Designing a minibinder for a winged helix domain

How does a small helical protein grip a surface where aromatic and aliphatic side chains lie beside arginines and a serine? Nonpolar groups generally gain from being covered, while polar groups need partners to replace the water they lose. This is the problem posed by the LACTB2 winged helix domain-containing protein of Amnimonas aquatica. All structures and binding outcomes here are computed, not measured.

Target sequence: MTDAEAVVRATLAHRQQREDKTVQRLGDAGAVSLEALVPLVYDDVQPWLHPVARFSLLAHLIKLADEGRAAEHDGLWRMTAPAQVN

Starting binder: MSEEEFQEQKEELREFIKKVIDRNPERYSALLEEAKKAKKMEDLGRVADDLLPLDAEERAEARRRSQ

Modelled complex:
């Protein structure tokens, strides 16, 4: 058994869990800046590491935007639905 | 995101890694090189995540030892 394979598998699961939390917290917040969203999603991370967590969060938001699930306007991120009306 | 915005994010992350490199020079040097090779925000996000799990593990171990 290789520890490296176990680490990779756990890392992928953590990234998915973090992305799911991003969706939840952003949906709850409505419209929020990237900086304000960091402590909502990375509340388990020490504040001095939040500048690093910001890059991870931005990566999740960009992926969600590429999928049509989120958008950024005037410095505020929000969840979007494929059809925002109805 | 624009290429200019991506390069700004890339430079900011690399500067942060340089500030903390003394904590684990070999690992953070490797992460600095991975950030240099990054071509999209997903690459930078993966580098950032590698910094976070290591610190979280160190904190968890410290808490257990202080019990």
């Amino acid at each position: 058994m290789t520890d490296a394979e176990a680490v990779v598998r756990a890392t992928l699961a953590h990234r998915q869990q973090r992305e799911d939390k991003t969706v939840q917290r952003l949906g709850d917040a409505g419209a929020v800046s990237l900086e304000a969203l960091v402590p909502l999603v990375y509340d388990d991370v020490q504040p001095w590491l939040h500048p690093v967590a910001r890059f991870s969060l931005l990566a999740h938001l960009i992926k969600l935007a590429d999928e049509g699930r989120a958008a950024e306007h005037d410095g505020l991120w929000r969840m979007t639905a494929p059809a925002q009306v109805n | 995101m624009s290429e200019e915005e991506f390069q700004e994010q890339k430079e900011e992350l690399r500067e942060f890694i340089k500030k903390v490199i003394d904590r684990n020079p070999e690992r953070y040097s490797a992460l600095l090189e991975e950030a240099k090779k990054a071509k999209k925000m997903e690459d930078l996000g993966r580098v950032a995540d590698d910094l976070l799990p290591l610190d979280a593990e160190e904190r968890a171990e410290a808490r257990r030892r202080s019990q």

The 67-residue binder meets this mostly helical site with helices 1 and 3. Helix 1 lies against target Trp48, Val52, Phe55 and Leu58, while helix 3 shares much of that patch and extends to target Arg15 and Ser56. Each mutant is made from, and compared with, the current lead, initially the starting binder. All substitutions are in the binder.

1. What does L13K + R23K + D49N + L51V do across helices 1 and 3? Result: predicted affinity decreases sharply. No reliable binding pose emerges. Binder Leu13 and Leu51 normally cover target Phe55 and Val52, while binder Asp49 forms a salt bridge with target Arg15 and a hydrogen bond to Ser56. Charging a nonpolar contact and neutralizing the aspartate could both be costly.

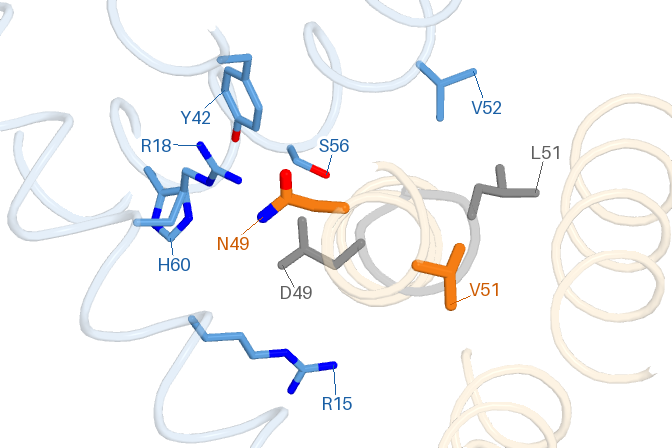
D49N + L51V near target Arg15, Val52 and Ser56, with old side chains gray, new ones orange and target residues blue. The close-ups each come from a single predicted structure, whose polar contacts are dashed; only those that persist from model to model count as bonds in the text.

2. How does helix 3 respond to M41W + A48M + R59F? Result: the mutant is a much poorer predicted binder. It cannot be placed with confidence. In the lead, binder Met41 rests on target Phe55, Leu58 and Ala59, and binder Ala48 on target Phe55 and Ser56, so larger side chains may not fit.

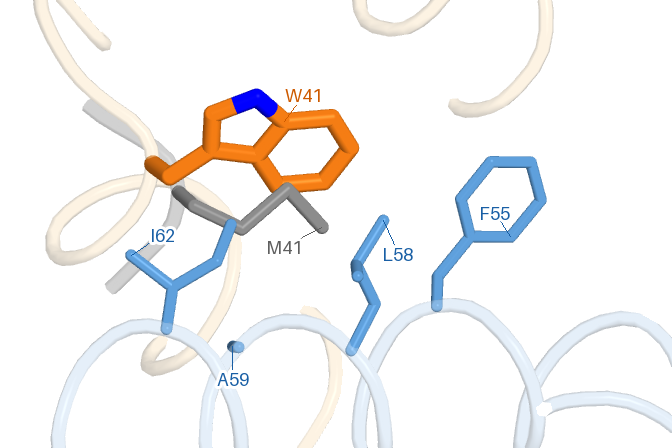
M41W beside target Phe55, Leu58, Ala59 and Ile62.

3. What follows from two leucines, F16L + M41L? Result: predicted affinity decreases. In helix 1, Leu16 keeps target Val52 and adds Pro51. Binder Leu41 keeps target Leu58 and gains Ile62 but gives up Phe55 and Ala59. Although binder Leu44 now reaches target Phe55, a branched side chain at 41 may follow this surface less well than flexible methionine.

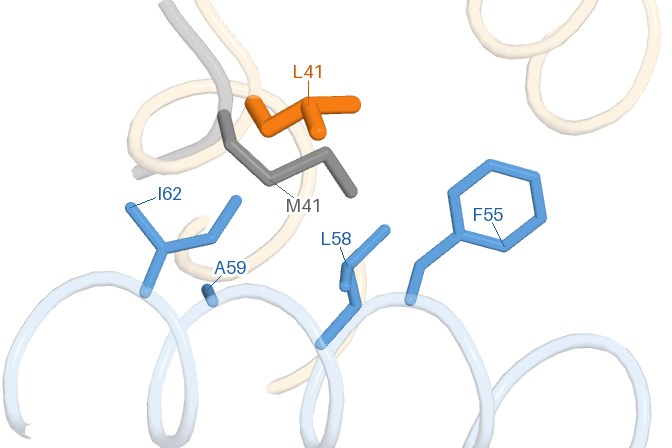
M41L with target Phe55, Leu58, Ala59 and Ile62.

4. What about L13I + F16L, both in helix 1? Result: this is a poorer predicted binder. Binder Ile13 still meets target Phe55, and binder Leu16 spreads from target Val52 to Pro51 and Phe55, but binder Gln9 leaves target Leu58. The contacts do not clearly explain the decline.

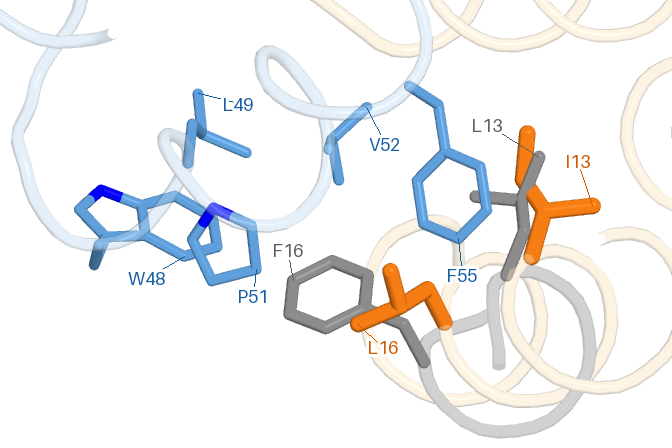
L13I + F16L near target Pro51, Val52 and Phe55.

5. How does E12M + D49W + D55Q + R59S fare? Result: predicted affinity falls steeply. Binder Trp49 lies across target Arg15, Ser56, Ala59 and His60 and hydrogen bonds to the Ser56 backbone, but the salt bridge is gone. Binder residue 12 leaves target Phe55, binder Gln55 settles on target Trp48 and Leu49, and the pose moves. The added packing apparently cannot make up for what is disturbed.

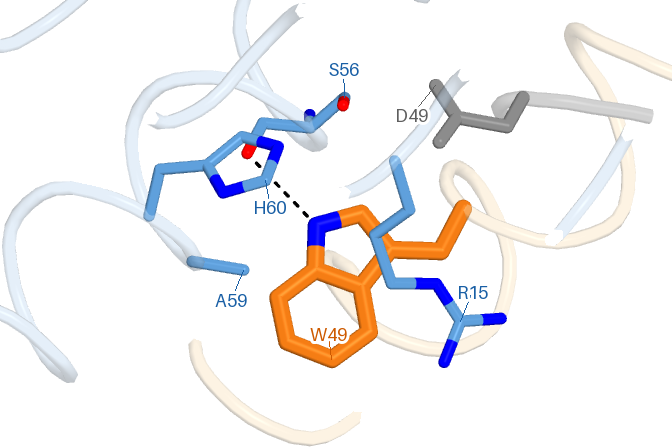
D49W against target Arg15, Ser56, Ala59 and His60.

6. What happens when R46E + R59Q replaces two arginines in helix 3? Result: predicted affinity is essentially unchanged, and the lead stays. Binder Glu46 rests against target Arg15 as the arginine did, with no salt bridge appearing despite the opposite charges. Binder residue 59 still only grazes the target loop around Gln46.

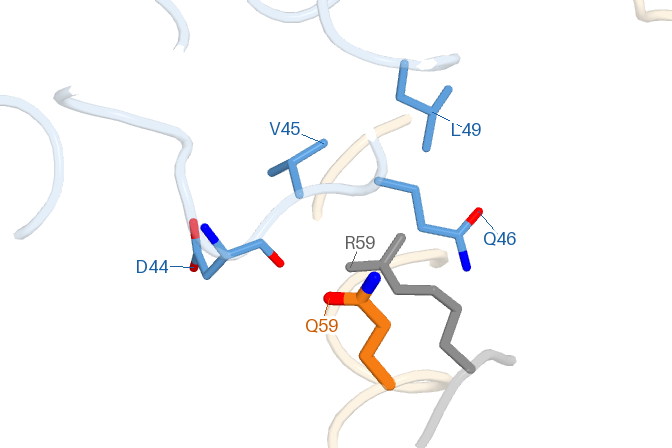
R59Q near target Asp44, Val45, Gln46 and Leu49.

7. What is the effect of Q9N + L51R? Result: the mutant is a far poorer predicted binder. The shorter binder Asn9 keeps target Phe55 but loses Leu58. Binder Arg51 finds no lasting partner, whereas leucine covered target Val52. Both substitutions remove nonpolar contact, and either could account for the drop.

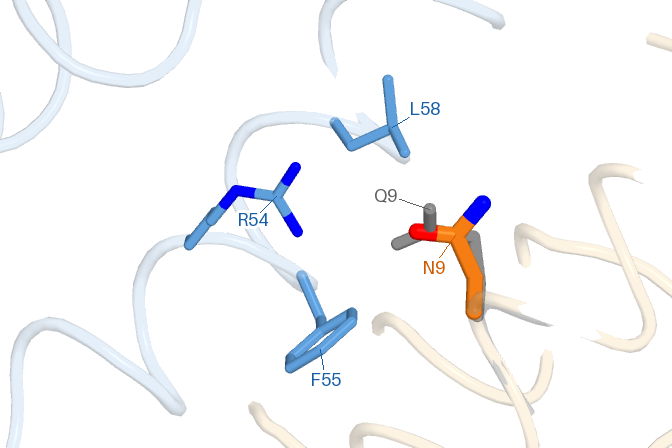
Q9N beside target Arg54, Phe55 and Leu58.

8. What does D55V + S66N do in the later turns of helix 3? Result: predicted affinity increases, and this mutant becomes the current lead. Binder Asp55 only brushed target Trp48 and Leu49, whereas valine sits against both. Binder Arg59 also gains target Trp48 and binder Met1 gains Leu58, though some packing on target Phe55 and Tyr42 is lost. Binder residue 66 stays off the interface, so replacing a carboxylate beside nonpolar side chains is the likelier, though unisolated, cause.

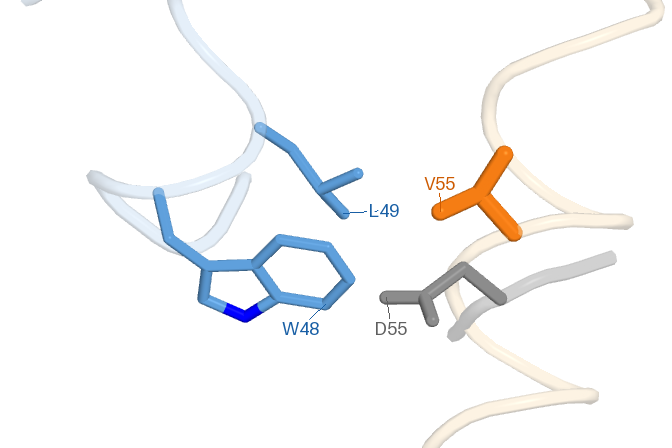
D55V with target Trp48 and Leu49, the old binder superimposed on the new pose.

9. How does helix 3 take E42K + R46Y + D49T + V55Y? Result: there is a large decrease in predicted affinity. Binder Thr49 loses the hydrogen bond to target Ser56, and binder Tyr55 holds target Leu49 but not Trp48. Either loss could matter. Binder Tyr46 preserves contact with target Arg15, while binder Lys42 remains peripheral.

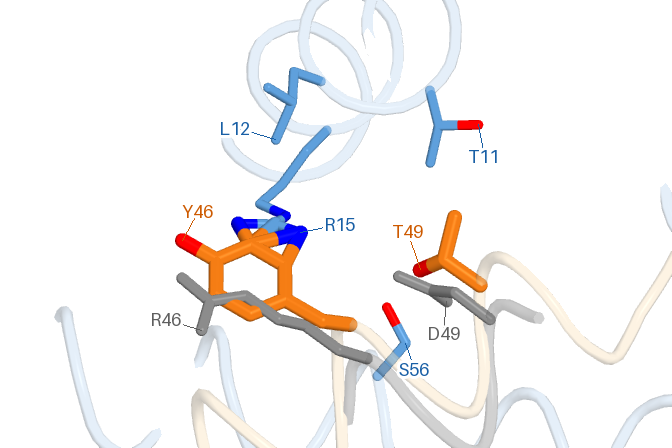
R46Y + D49T near target Thr11, Leu12, Arg15 and Ser56.

10. What comes of L13V + M41E? Result: predicted binding is much weaker. Binder Val13 still touches target Phe55. Binder Met41 spans target Phe55, Leu58, Ala59 and Ile62 in this lead, but glutamate retains only Ile62, probably because a charge is poorly suited to that hydrophobic patch. Binder Gln9 also loses its hydrogen bond to target Arg54.

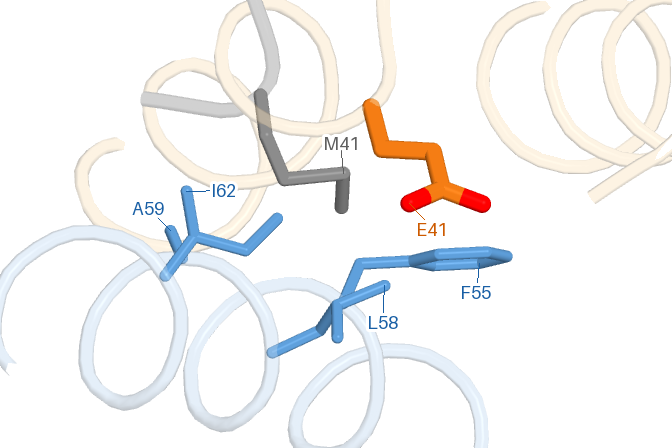
M41E beside target Phe55, Leu58, Ala59 and Ile62.

11. What does the all-nonpolar set L13I + F16M + G45A do? Result: it gives a much poorer predicted binder. Binder Ile13 keeps target Phe55, and binder Met16 adds target Pro51 and Phe55 to Val52. Binder Ala45, like glycine, only skims the target, but nearby Ala48 loses target Ser56. The added methyl might hold helix 3 away, though the contacts leave so large a drop unexplained.

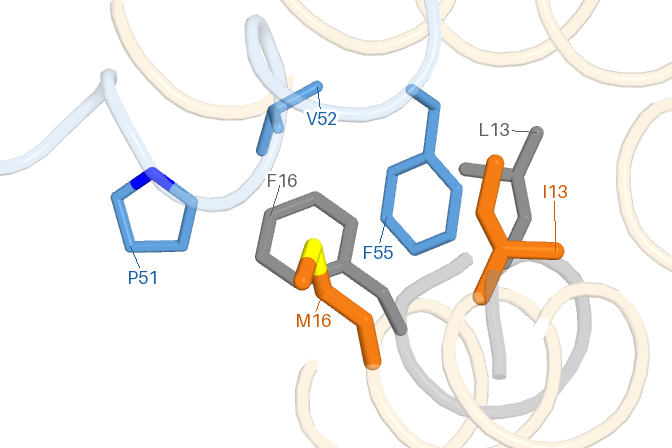
L13I + F16M with target Pro51, Val52 and Phe55.

12. How does Q9W + E42W + R59M compare? Result: predicted affinity stays about level, and the lead is retained. Binder Trp9 trades a hydrogen bond to target Arg54 for packing across Leu34, Arg54, Phe55 and Leu58. Binder Trp42 now engages target Arg15, Ala59, His60 and Lys63. However, binder Ala48 and Leu51 lose their hold on target Phe55, Ser56 and Val52, so gains at the edges may be offset centrally.

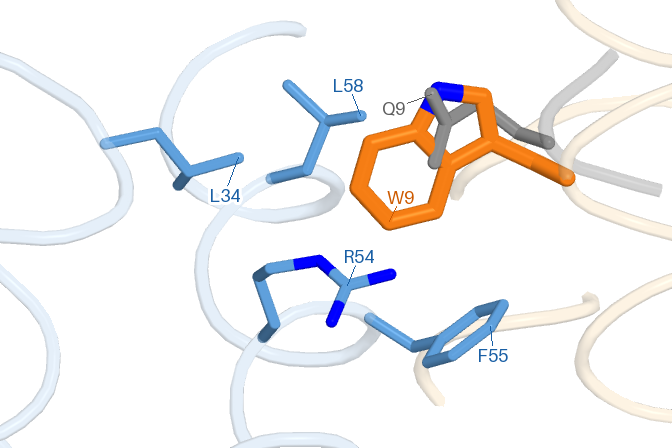
Q9W against target Leu34, Arg54, Phe55 and Leu58.

13. What happens with E42Y + G45E + L52F in helix 3? Result: predicted affinity drops greatly. The mutant has no dependable pose. In the lead, binder Gly45 lies near target Phe55, Ser56 and Ala59, and binder Leu52 fits against target Leu49, Val52 and Ala53. Glutamate or a rigid ring may crowd these places.

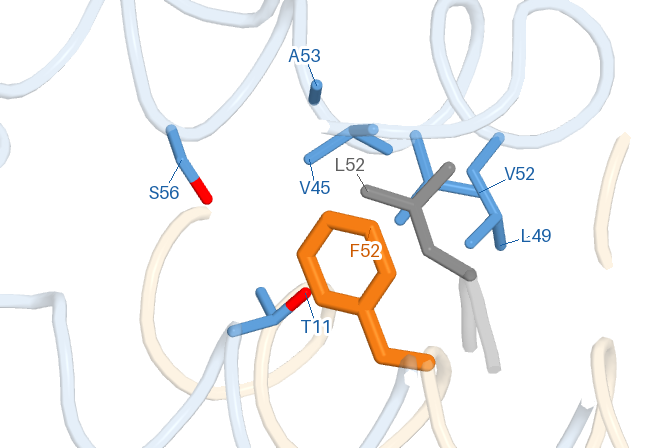
L52F near target Leu49, Val52 and Ala53.

14. What does E4R + K36R + L51M + R59E do across all three helices? Result: the mutant is a better predicted binder and becomes the current lead. Binder Arg4 and Arg36 make no persistent target contact, binder Met51 covers target Val52 as leucine did, and binder Glu59 eases away from target Trp48. Some packing on target Phe55 and Leu49 also disappears. The contacts do not explain this gain.

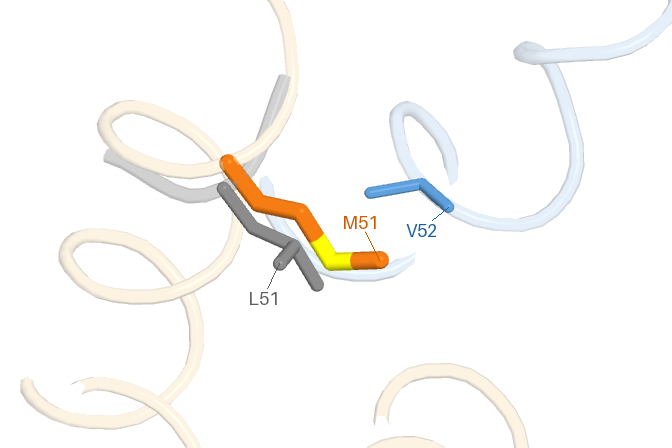
L51M beside target Val52.

15. How does E12V + R23L + E42L, replacing three charges, fare? Result: predicted affinity decreases markedly. Binder Val12 keeps target Phe55, binder Leu23 loses a faint touch on target Trp48, and binder Leu42 gains packing on target Ala59 and Ile62. Meanwhile target Ala59 loses binder Met41, and target Leu58 loses binder Gln9. New hydrophobic contacts may be displacing more useful ones.

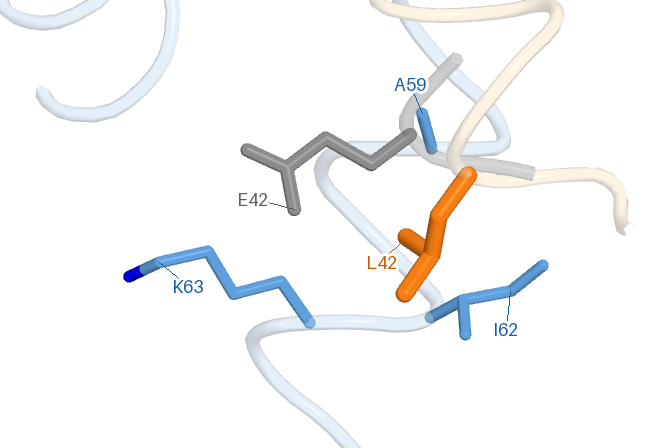
E42L with target Ala59, Ile62 and Lys63.

16. What follows from M1V + L13M + L52M + E59T? Result: this is a far poorer predicted binder. At the binder's N-terminus, Val1 keeps target Ile62 but loses Leu58. Binder Met13 and Met52 keep the leucines' partners, target Phe55 and target Val52 and Ala53 respectively, while binder Thr59 gains target Trp48. Ordering flexible methionines may carry a cost, but the contacts offer no clear cause.

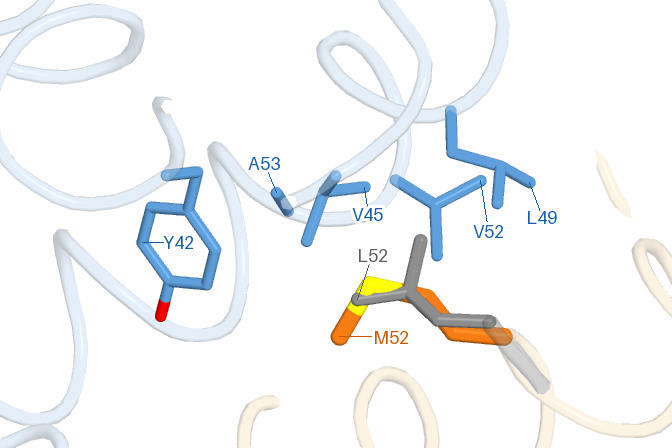
L52M near target Leu49, Val52 and Ala53.

17. What is the effect of Q9Y + R46Y + L52Y + E59D? Result: predicted affinity decreases. Binder Tyr9 gains target Phe55 but loses the hydrogen bond to Arg54. Binder Tyr46 removes a like charge beside target Arg15, binder Tyr52 adds target Tyr42 and Val45, and binder Asp59 meets target Trp48. These mostly favorable-looking changes leave the decline unexplained.

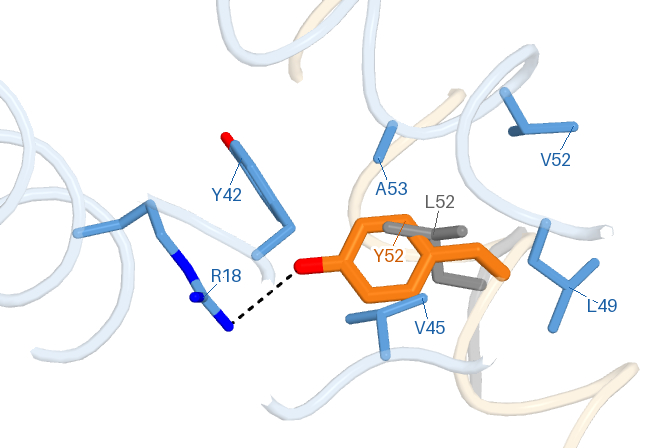
L52Y among target Tyr42, Val45, Val52 and Ala53.

18. How does helix 1 respond to Q9L + E12Q + F16L? Result: predicted affinity increases, making this the current lead. Binder Leu9 gives up target Arg54 and Leu58 to rest on Phe55, from which binder Gln12 largely withdraws. Binder Leu16 covers target Pro51 as well as Val52. Aliphatic cover plausibly suits these residues, but F16L also appears in two poorer predicted binders, so it cannot be credited alone.

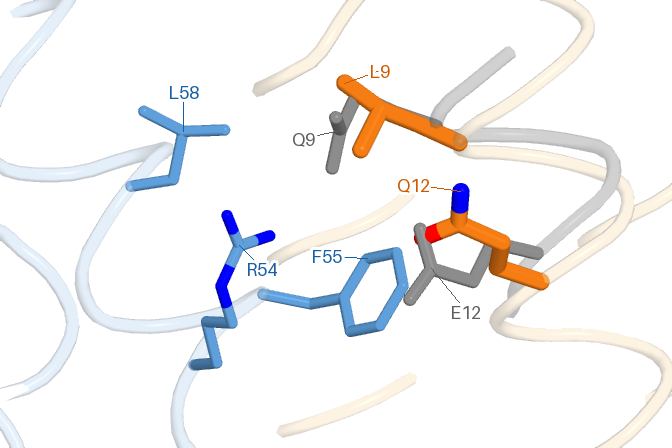
Q9L + E12Q beside target Arg54, Phe55 and Leu58.

Mutant 18 is the best design overall, a far better predicted binder than the start, with a confidently modelled interface. It carries E4R + Q9L + E12Q + F16L + K36R + L51M + D55V + R59E + S66N.

Final binder: MSEREFQELKEQLRELIKKVIDRNPERYSALLEEARKAKKMEDLGRVADDMLPLVAEEEAEARRRNQ

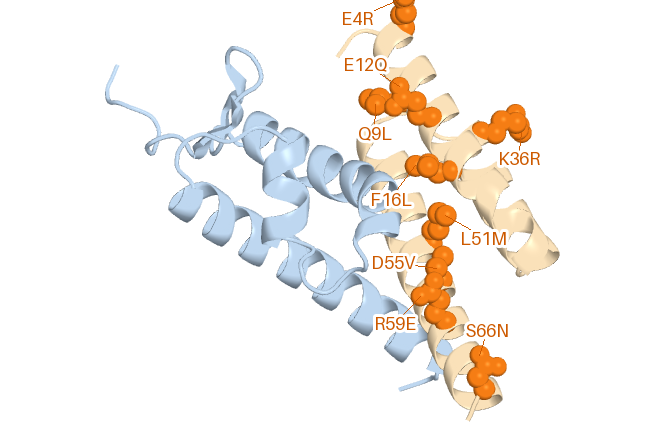
The final complex, with the target pale blue, the binder pale orange and side chains that differ from the start as orange spheres.

What does this target want from a binder? Every mutant combines substitutions, so preferences at single positions are inferences. The predictions favor moderately sized nonpolar side chains over the hydrophobic patch: binder Leu9 and Leu13 on target Phe55, binder Met41 across target Phe55, Leu58, Ala59 and Ile62, binder Leu16, Met51 and Leu52 around target Val52, and binder Val55 on target Trp48 and Leu49.

At the polar edge, they favor binder Asp49, paired with target Arg15 and Ser56. In the final model, binder Asp50 also forms a salt bridge with target Arg15, and binder Glu59 hydrogen bonds to target Gln46.

On the binder, the predictions argue against enlarging Gly45 or Ala48, placing charge at 13, 41 or 51, and replacing Leu13, Met41, Asp49 or Leu52, even conservatively. Added aromatic rings often touch more of the target, yet no mutant introducing one is a better predicted binder.